# A minibinder for a BlaI/MecI/CopY family regulator

The target is a BlaI/MecI/CopY family transcriptional regulator from Massilistercora timonensis, or possibly one domain of it.

Target sequence: MRKLTQKQLEVMKVLWDHNKPMISSEIEKSNPSFNTNTVQTCLRELLKKDYIQVADIVYSGTVLTRSYLPTFTKTEYLEEACNDIMGNGHDSFSLCASLIKEQTNMDDLAELEKMIEKRKLELKHD

Starting design, 88 residues: GPSLYRFYFEEEEEEEEEDGKKYKFGFYENDKDEVEFFLIDAETGDELIVGPLAVSDPEDVTETDKILIKRRFREFAKNDYEIEIELD

Here is the predicted structure of the unmutated complex.
């Protein structure tokens, strides 16, 4: 399971929600609790772990500046965390039921139903 | 105290374009402890300096950084100097 400190997680959340390359000054402005040193330290550590990548280098004024993207999605991270915590089918079923109950988009429900039908067919074939 | 300069030169692939002009890509740590990237005209030794990277010591420059900076250099050479160069 990928490990993130609280500050690193907050930086990752900004990157995941923006969904476009971000430079450090944009990341700083997204959260009032961020300062330059904290963001730079987080970015350096996240880059070293390959949790983020340099997506482009752009000018910020006269200075070339790295812009960043995550190397994995928020969904992938949550899936890993859930798998690491949940060990039995009851916890997994309860979570799935709860998330389905909260769905309000009929197209998403139809897609979930399709995934369930596909899985049932796979189990019959095994 | 004294500035620690480290010159990093990468010979780029020879260009087979219209005039066969060659360039060398490099970077060094300047007097402000910033990494500066530049092109050298291989024939004259003249420097085209594109500018500092927002960080750091040369050890922090990655291969991805070099690729992206080379892409930016091609854009500047074309737009600002009307020179078409090939950098890998």
């Amino acid at each position: 399971m990928r490990k993130l400190t609280q500050k690193q997680l907050e930086v990752m959340k900004v990157l995941w929600d923006h969904n476009k390359p971000m430079i450090s000054s944009e990341i700083e402005k997204s959260n009032p609790s961020f300062n330059t040193n904290t963001v730079q330290t987080c970015l350096r550590e996240l880059l070293k772990k390959d949790y983020i990548q340099v997506a482009d280098i752009v000018y910020s004024g006269t200075v070339l500046t790295r812009s960043y993207l995550p190397t994995f999605t928020k969904t992938e991270y949550l899936e890993e965390a859930c798998n690491d915590i949940m060990g039995n089918g009851h916890d997994s079923f309860s979570l799935c039921a709860s998330l389905i109950k909260e769905q309000t988009n009929m197209d998403d429900l139809a897609e979930l139903e399709k995934m369930i039908e596909k899985r049932k067919l796979e189990l019959k074939h095994d | 105290g004294p500035s620690l300069y480290r010159f990093y030169f990468e010979e780029e692939e020879e260009e087979e374009e219209e005039d066969g002009k060659k360039y060398k890509f490099g970077f060094y740590e300047n007097d402000k402890d910033e990494v500066e990237f530049f092109l050298i005209d291989a024939e004259t030794g003249d420097e085209l300096i594109v500018g500092p990277l927002a960080v750091s010591d040369p050890e922090d420059v990655t291969e991805t950084d070099k690729i992206l900076i080379k892409r930016r250099f091609r854009e500047f050479a074309k737009n600002d100097y009307e020179i078409e160069i090939e950098l890998d």

The binder sits against the target's strands. V50, in its third strand, hydrogen-bonds through its backbone to target Y59, while P52 and A54 pair with the backbone of target L64. Loop residue L53 rests on target I57 and L64, and the backbone of D60 bonds to target R66. Helix 1 covers target I57 with D65, L68 and I69, and forms salt bridges from D65 to target R66 and from R72 to target D56.

All structures and binding effects here are model predictions, and experiments might show otherwise. Residues belong to the binder unless marked as the target's.

## Helix 1 and the loop before it

Problem: What do V61L in the loop and F76Y in helix 1 do to the starting design?

Solution: The mutant scores below it. V61 only grazes target R66, and F76 target Y59. The mutant cannot be placed reliably, and such light contacts do not explain why.

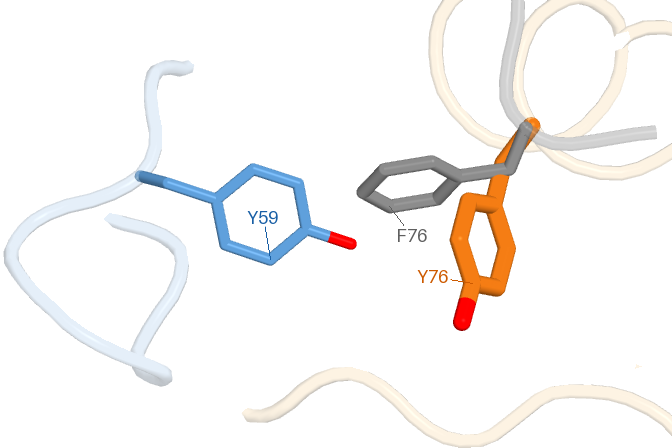
F76Y beside target Y59, with the old side chain gray, the new one orange and target residues blue. The close-ups each come from a single predicted structure, whose polar contacts are dashed; the text follows the consensus of the predictions, so the two can differ.

Problem: How does the combination of L53K, D60N, R72M and F76L fare?

Solution: It ranks lower, with no dependable binding position. Methionine cannot replace the salt bridge from R72 to target D56, and lysine brings charge to the nonpolar target I57 and L64. Either could contribute.

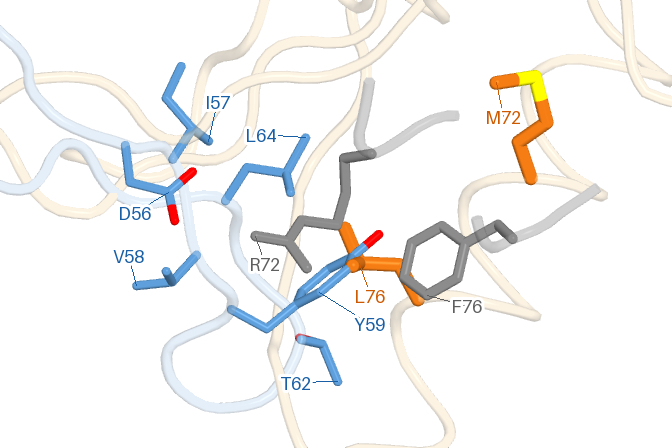
R72M and F76L, overlaid on the earlier pose, near target D56, I57 and Y59.

Problem: What follows from D65R alone, in helix 1?

Solution: The mutation is predicted to be deleterious. It puts a positive charge where an acid paired with target R66, so repulsion may explain the now uncertain placement.

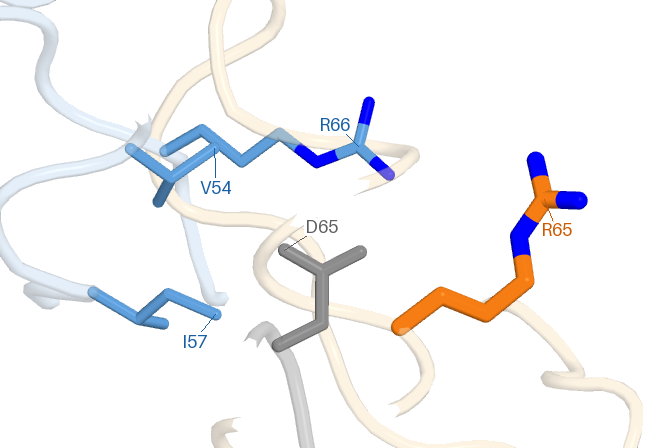
D65R, overlaid on the earlier pose, with target V54, I57 and R66.

Problem: Where do L53F, D60N, T62Q and I69W leave the design?

Solution: It comes out behind in the prediction, without a settled pose. Tryptophan may be too bulky where I69 meets target I57, though no single mutation can be blamed.

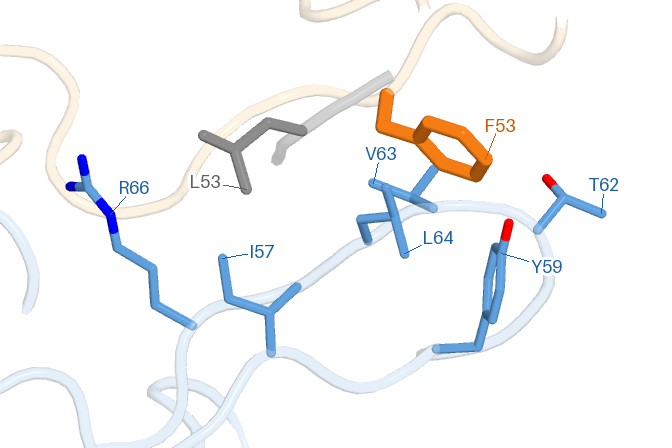
L53F, superimposed on the earlier pose, near target I57, L64 and R66.

Problem: How does V61W in the loop compare?

Solution: It ranks lower. A large aromatic replaces a valine that just brushes target R66, and the prediction offers no trustworthy arrangement to reveal the cause.

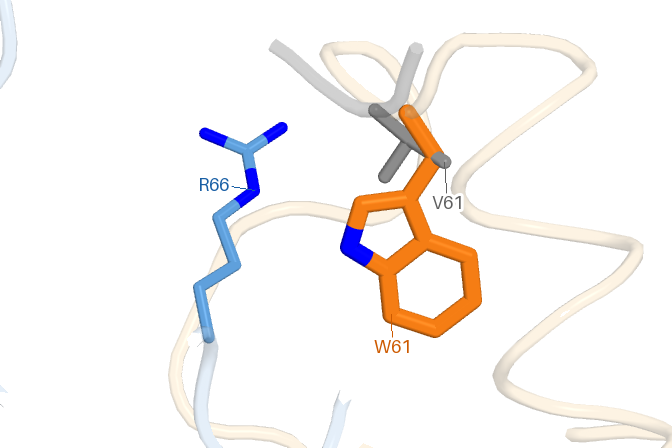
V61W next to target R66.

Problem: What about the loop mutations L53I and D60K?

Solution: The pair scores below the start, and its docking is unclear. Isoleucine changes the shape presented to target I57 and L64, while lysine adds positive charge near target R66, possibly repelling it.

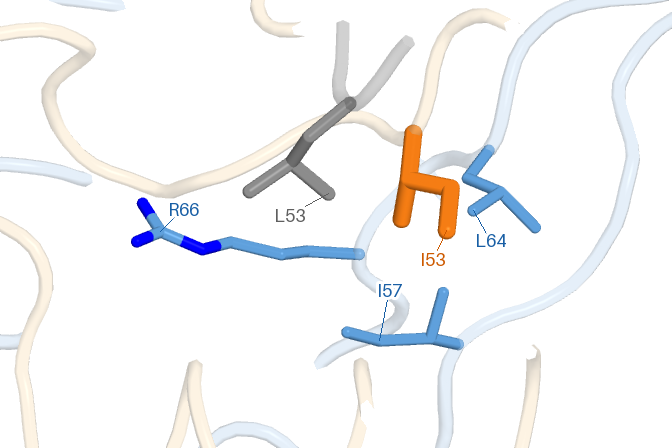
L53I, overlaid on the earlier pose, with target I57, L64 and R66.

## Around target D56, I57 and R66

Problem: What happens with V50F in strand 3 and R72H in helix 1?

Solution: This mutant comes out behind in the prediction and lacks a reliable pose. Phenylalanine needs more room than V50 against target Y59 and L64. Histidine, short and mostly neutral, is probably a poor substitute in the salt bridge to target D56.

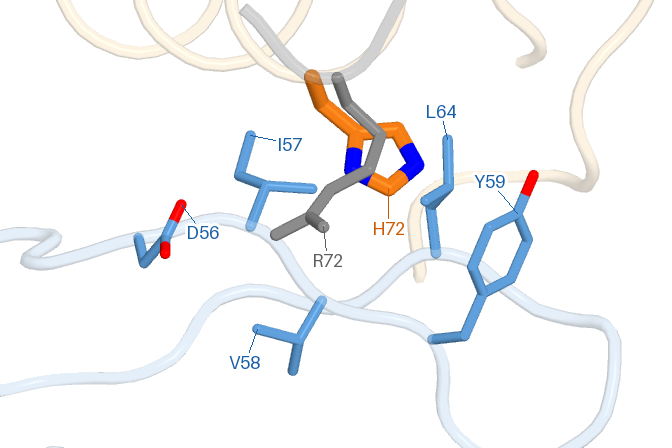
R72H near target D56, I57 and Y59.

Problem: What is the effect of V61R?

Solution: It is predicted to be deleterious, leaving the binder's position in doubt. Repulsion from target R66 is conceivable, but the uncharged replacements also rank lower, so the loop may simply prefer a small residue here.

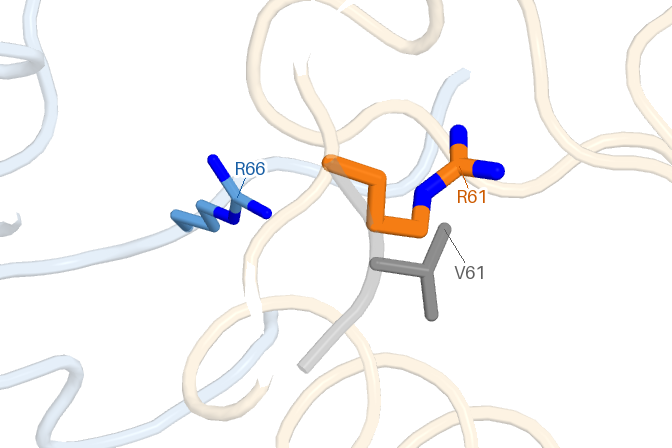
V61R, superimposed on the earlier pose, beside target R66.

Problem: How does R72K fare alone?

Solution: It scores below the start, with no convincing pose despite the retained charge. R72 engages both target D56 and the backbone of target I57. Arginine's branched tip can donate hydrogen bonds in several directions, which lysine probably cannot match.

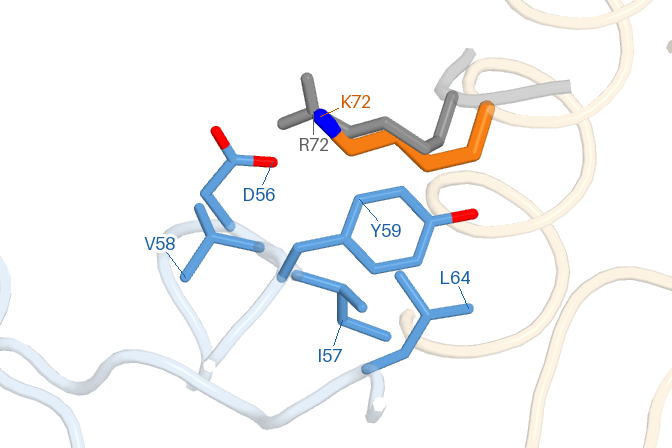
R72K near target D56, I57 and Y59.

Problem: What comes of V50I, L53E, A54D and L68E together?

Solution: The mutant ranks lower and is not placed with confidence. Acids replace both leucines that cover target I57, and L68 also adjoins the acidic target D56. Buried charge and repulsion are plausible costs.

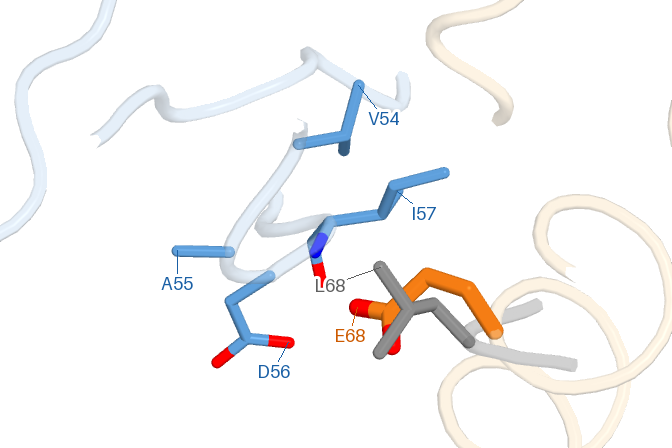
L68E, overlaid on the earlier pose, with target V54, A55, D56 and I57.

Problem: How do L53K, I69V, R71L and F76I compare?

Solution: They come out behind in the prediction, with the binding geometry unresolved. R71 has no lasting target contact to lose. Lysine at 53, facing target I57 and L64 again, is a suspect, but its effect is not isolated.

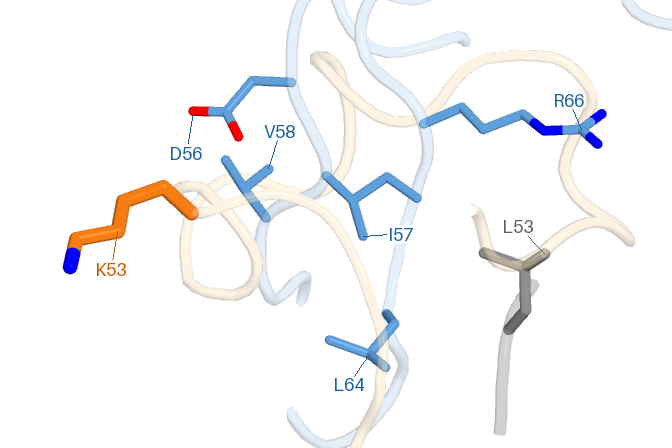
L53K, superimposed on the earlier pose, near target I57, L64 and R66.

Problem: What does D65E do?

Solution: It ranks lower, so the start remains the best design so far. The charge is unchanged, yet the pose becomes uncertain. Together with D65R, this suggests that aspartate's length matters for fitting against target I57 while reaching target R66.

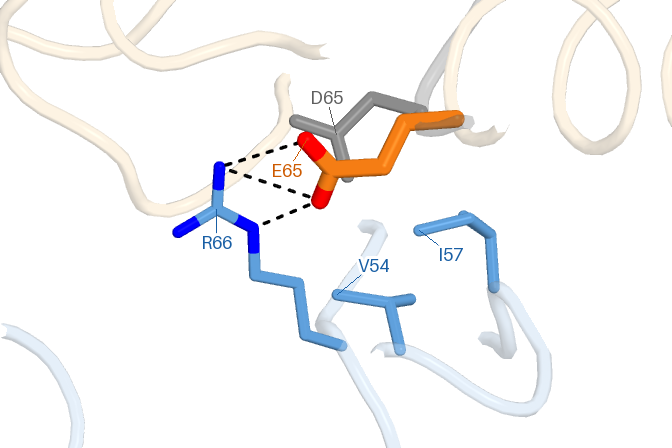
D65E with target V54, I57 and R66.

## The loop along target V63 to R66

Problem: What results from the loop mutations A54D and D60E?

Solution: The mutant scores above the start and becomes the best design so far. Both positions keep their backbone hydrogen bonds, to target L64 and R66 respectively. Elsewhere, P52 now touches target V63 and F73 reaches target L64. The gain may reflect snugger seating, but neither mutation can take sole credit.

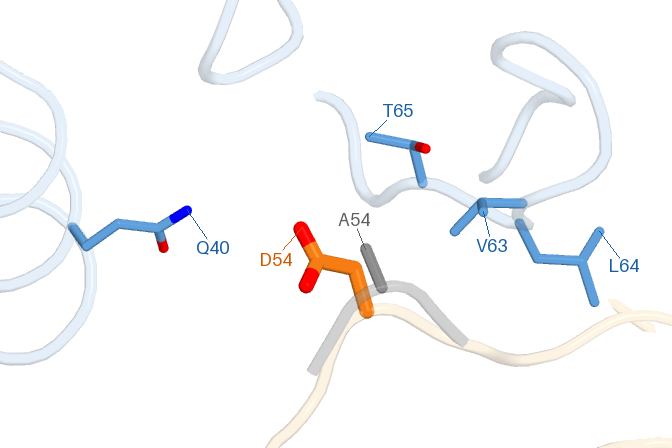
A54D with target Q40, V63, L64 and T65.

Problem: What does L53F do when added to that design?

Solution: It is predicted to be beneficial and is carried forward. The ring keeps leucine's contacts with target I57 and L64 and extends to target R66. This broader coverage apparently outweighs losing V50's backbone hydrogen bond to target Y59. The earlier mutant containing L53F may have been held back by its other mutations or its different background.

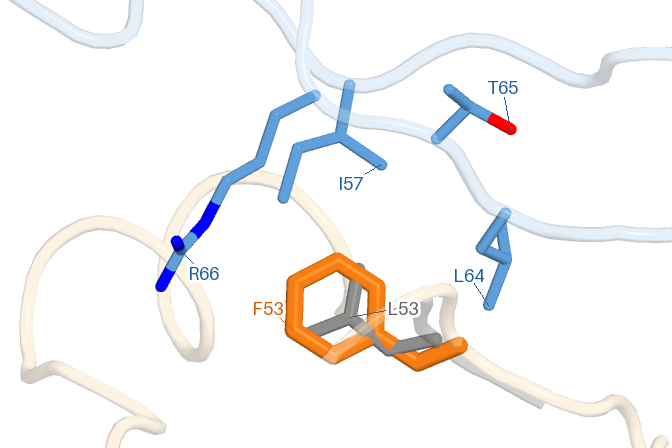
L53F with target I57, L64, T65 and R66.

Problem: How do E10D, G51A, D54E and I69V change the best design so far?

Solution: The mutant comes out ahead in the prediction, and all four are kept. The longer E54 retains the backbone pairing with target L64, lies against target T65 and hydrogen-bonds to the backbone of target R66. A51 presses on target Y59 and L64, whereas glycine only skimmed the latter. F37 gains contact with target L64, and V55 with target R66. V69 touches the same residues as I69, and position 10 still makes no consistent contact. The reach of E54 and the methyl of A51 are likely contributors, though neither is tested alone.

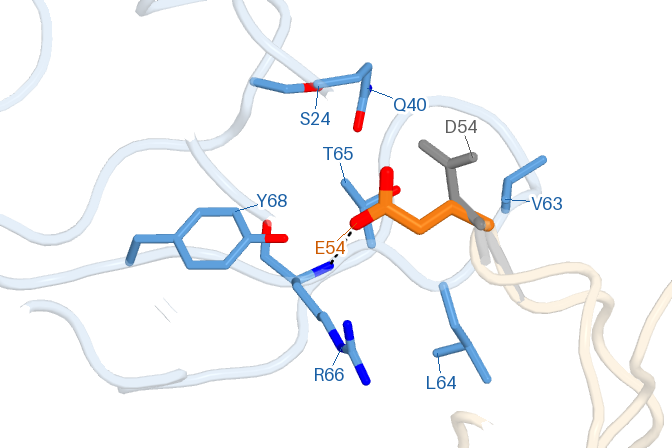
D54E near target L64, T65 and R66.

Problem: What follows from E54I in the loop and R71Y in helix 1?

Solution: The mutant scores far below the best design so far, and neither mutation is kept. I54 preserves the backbone pairing and touches target V63 and T65, but its hydrocarbon side chain cannot hydrogen-bond to target R66. Position 71 has no stable target contact either way, so the lost bond is the likelier cause, although an indirect effect of R71Y remains possible.

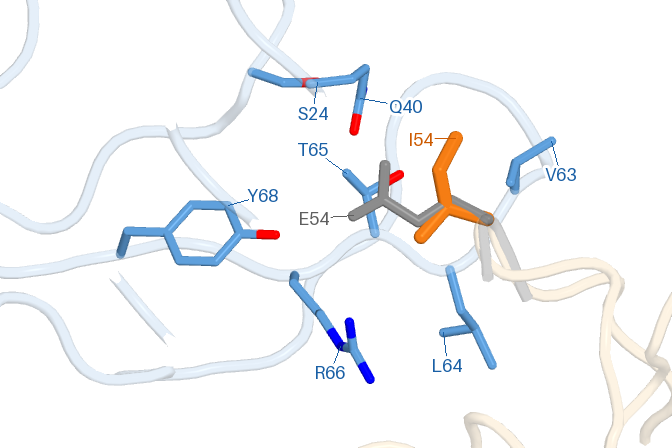
E54I near target V63, L64, T65 and R66.

## What this target wants

The best design overall carries E10D, G51A, L53F, A54E, D60E and I69V. It ranks far higher than the start, with a confidently predicted interface.

Final design: GPSLYRFYFDEEEEEEEEDGKKYKFGFYENDKDEVEFFLIDAETGDELIVAPFEVSDPEEVTETDKILVKRRFREFAKNDYEIEIELD

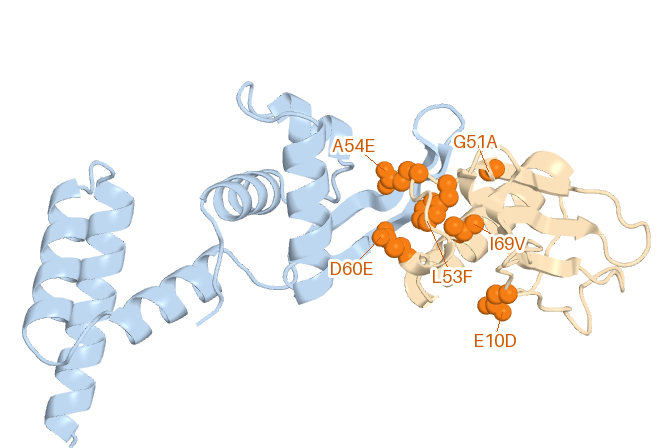
The final complex, with the target pale blue, the binder pale orange and side chains that differ from the start as orange spheres.

The predictions favor a nonpolar cover over target I57, Y59 and L64, centered on an aromatic F53 and supported by F37, A51, L68, V69 and F73. Beside it, P52 and E54 pair with the backbone of target L64, and glutamate at 54 has the reach to bond to the backbone of target R66. The charged anchors appear to need particular shapes: aspartate at 65 for target R66, and arginine at 72 for target D56 and the backbone of target I57.

The predictions argue against replacing either anchor, even with the same charge, and against enlarging V61. Less certainly, because these mutations come in combinations, they disfavor charge at 53 or 68, lysine at 60, great bulk at 69 and isoleucine in place of E54.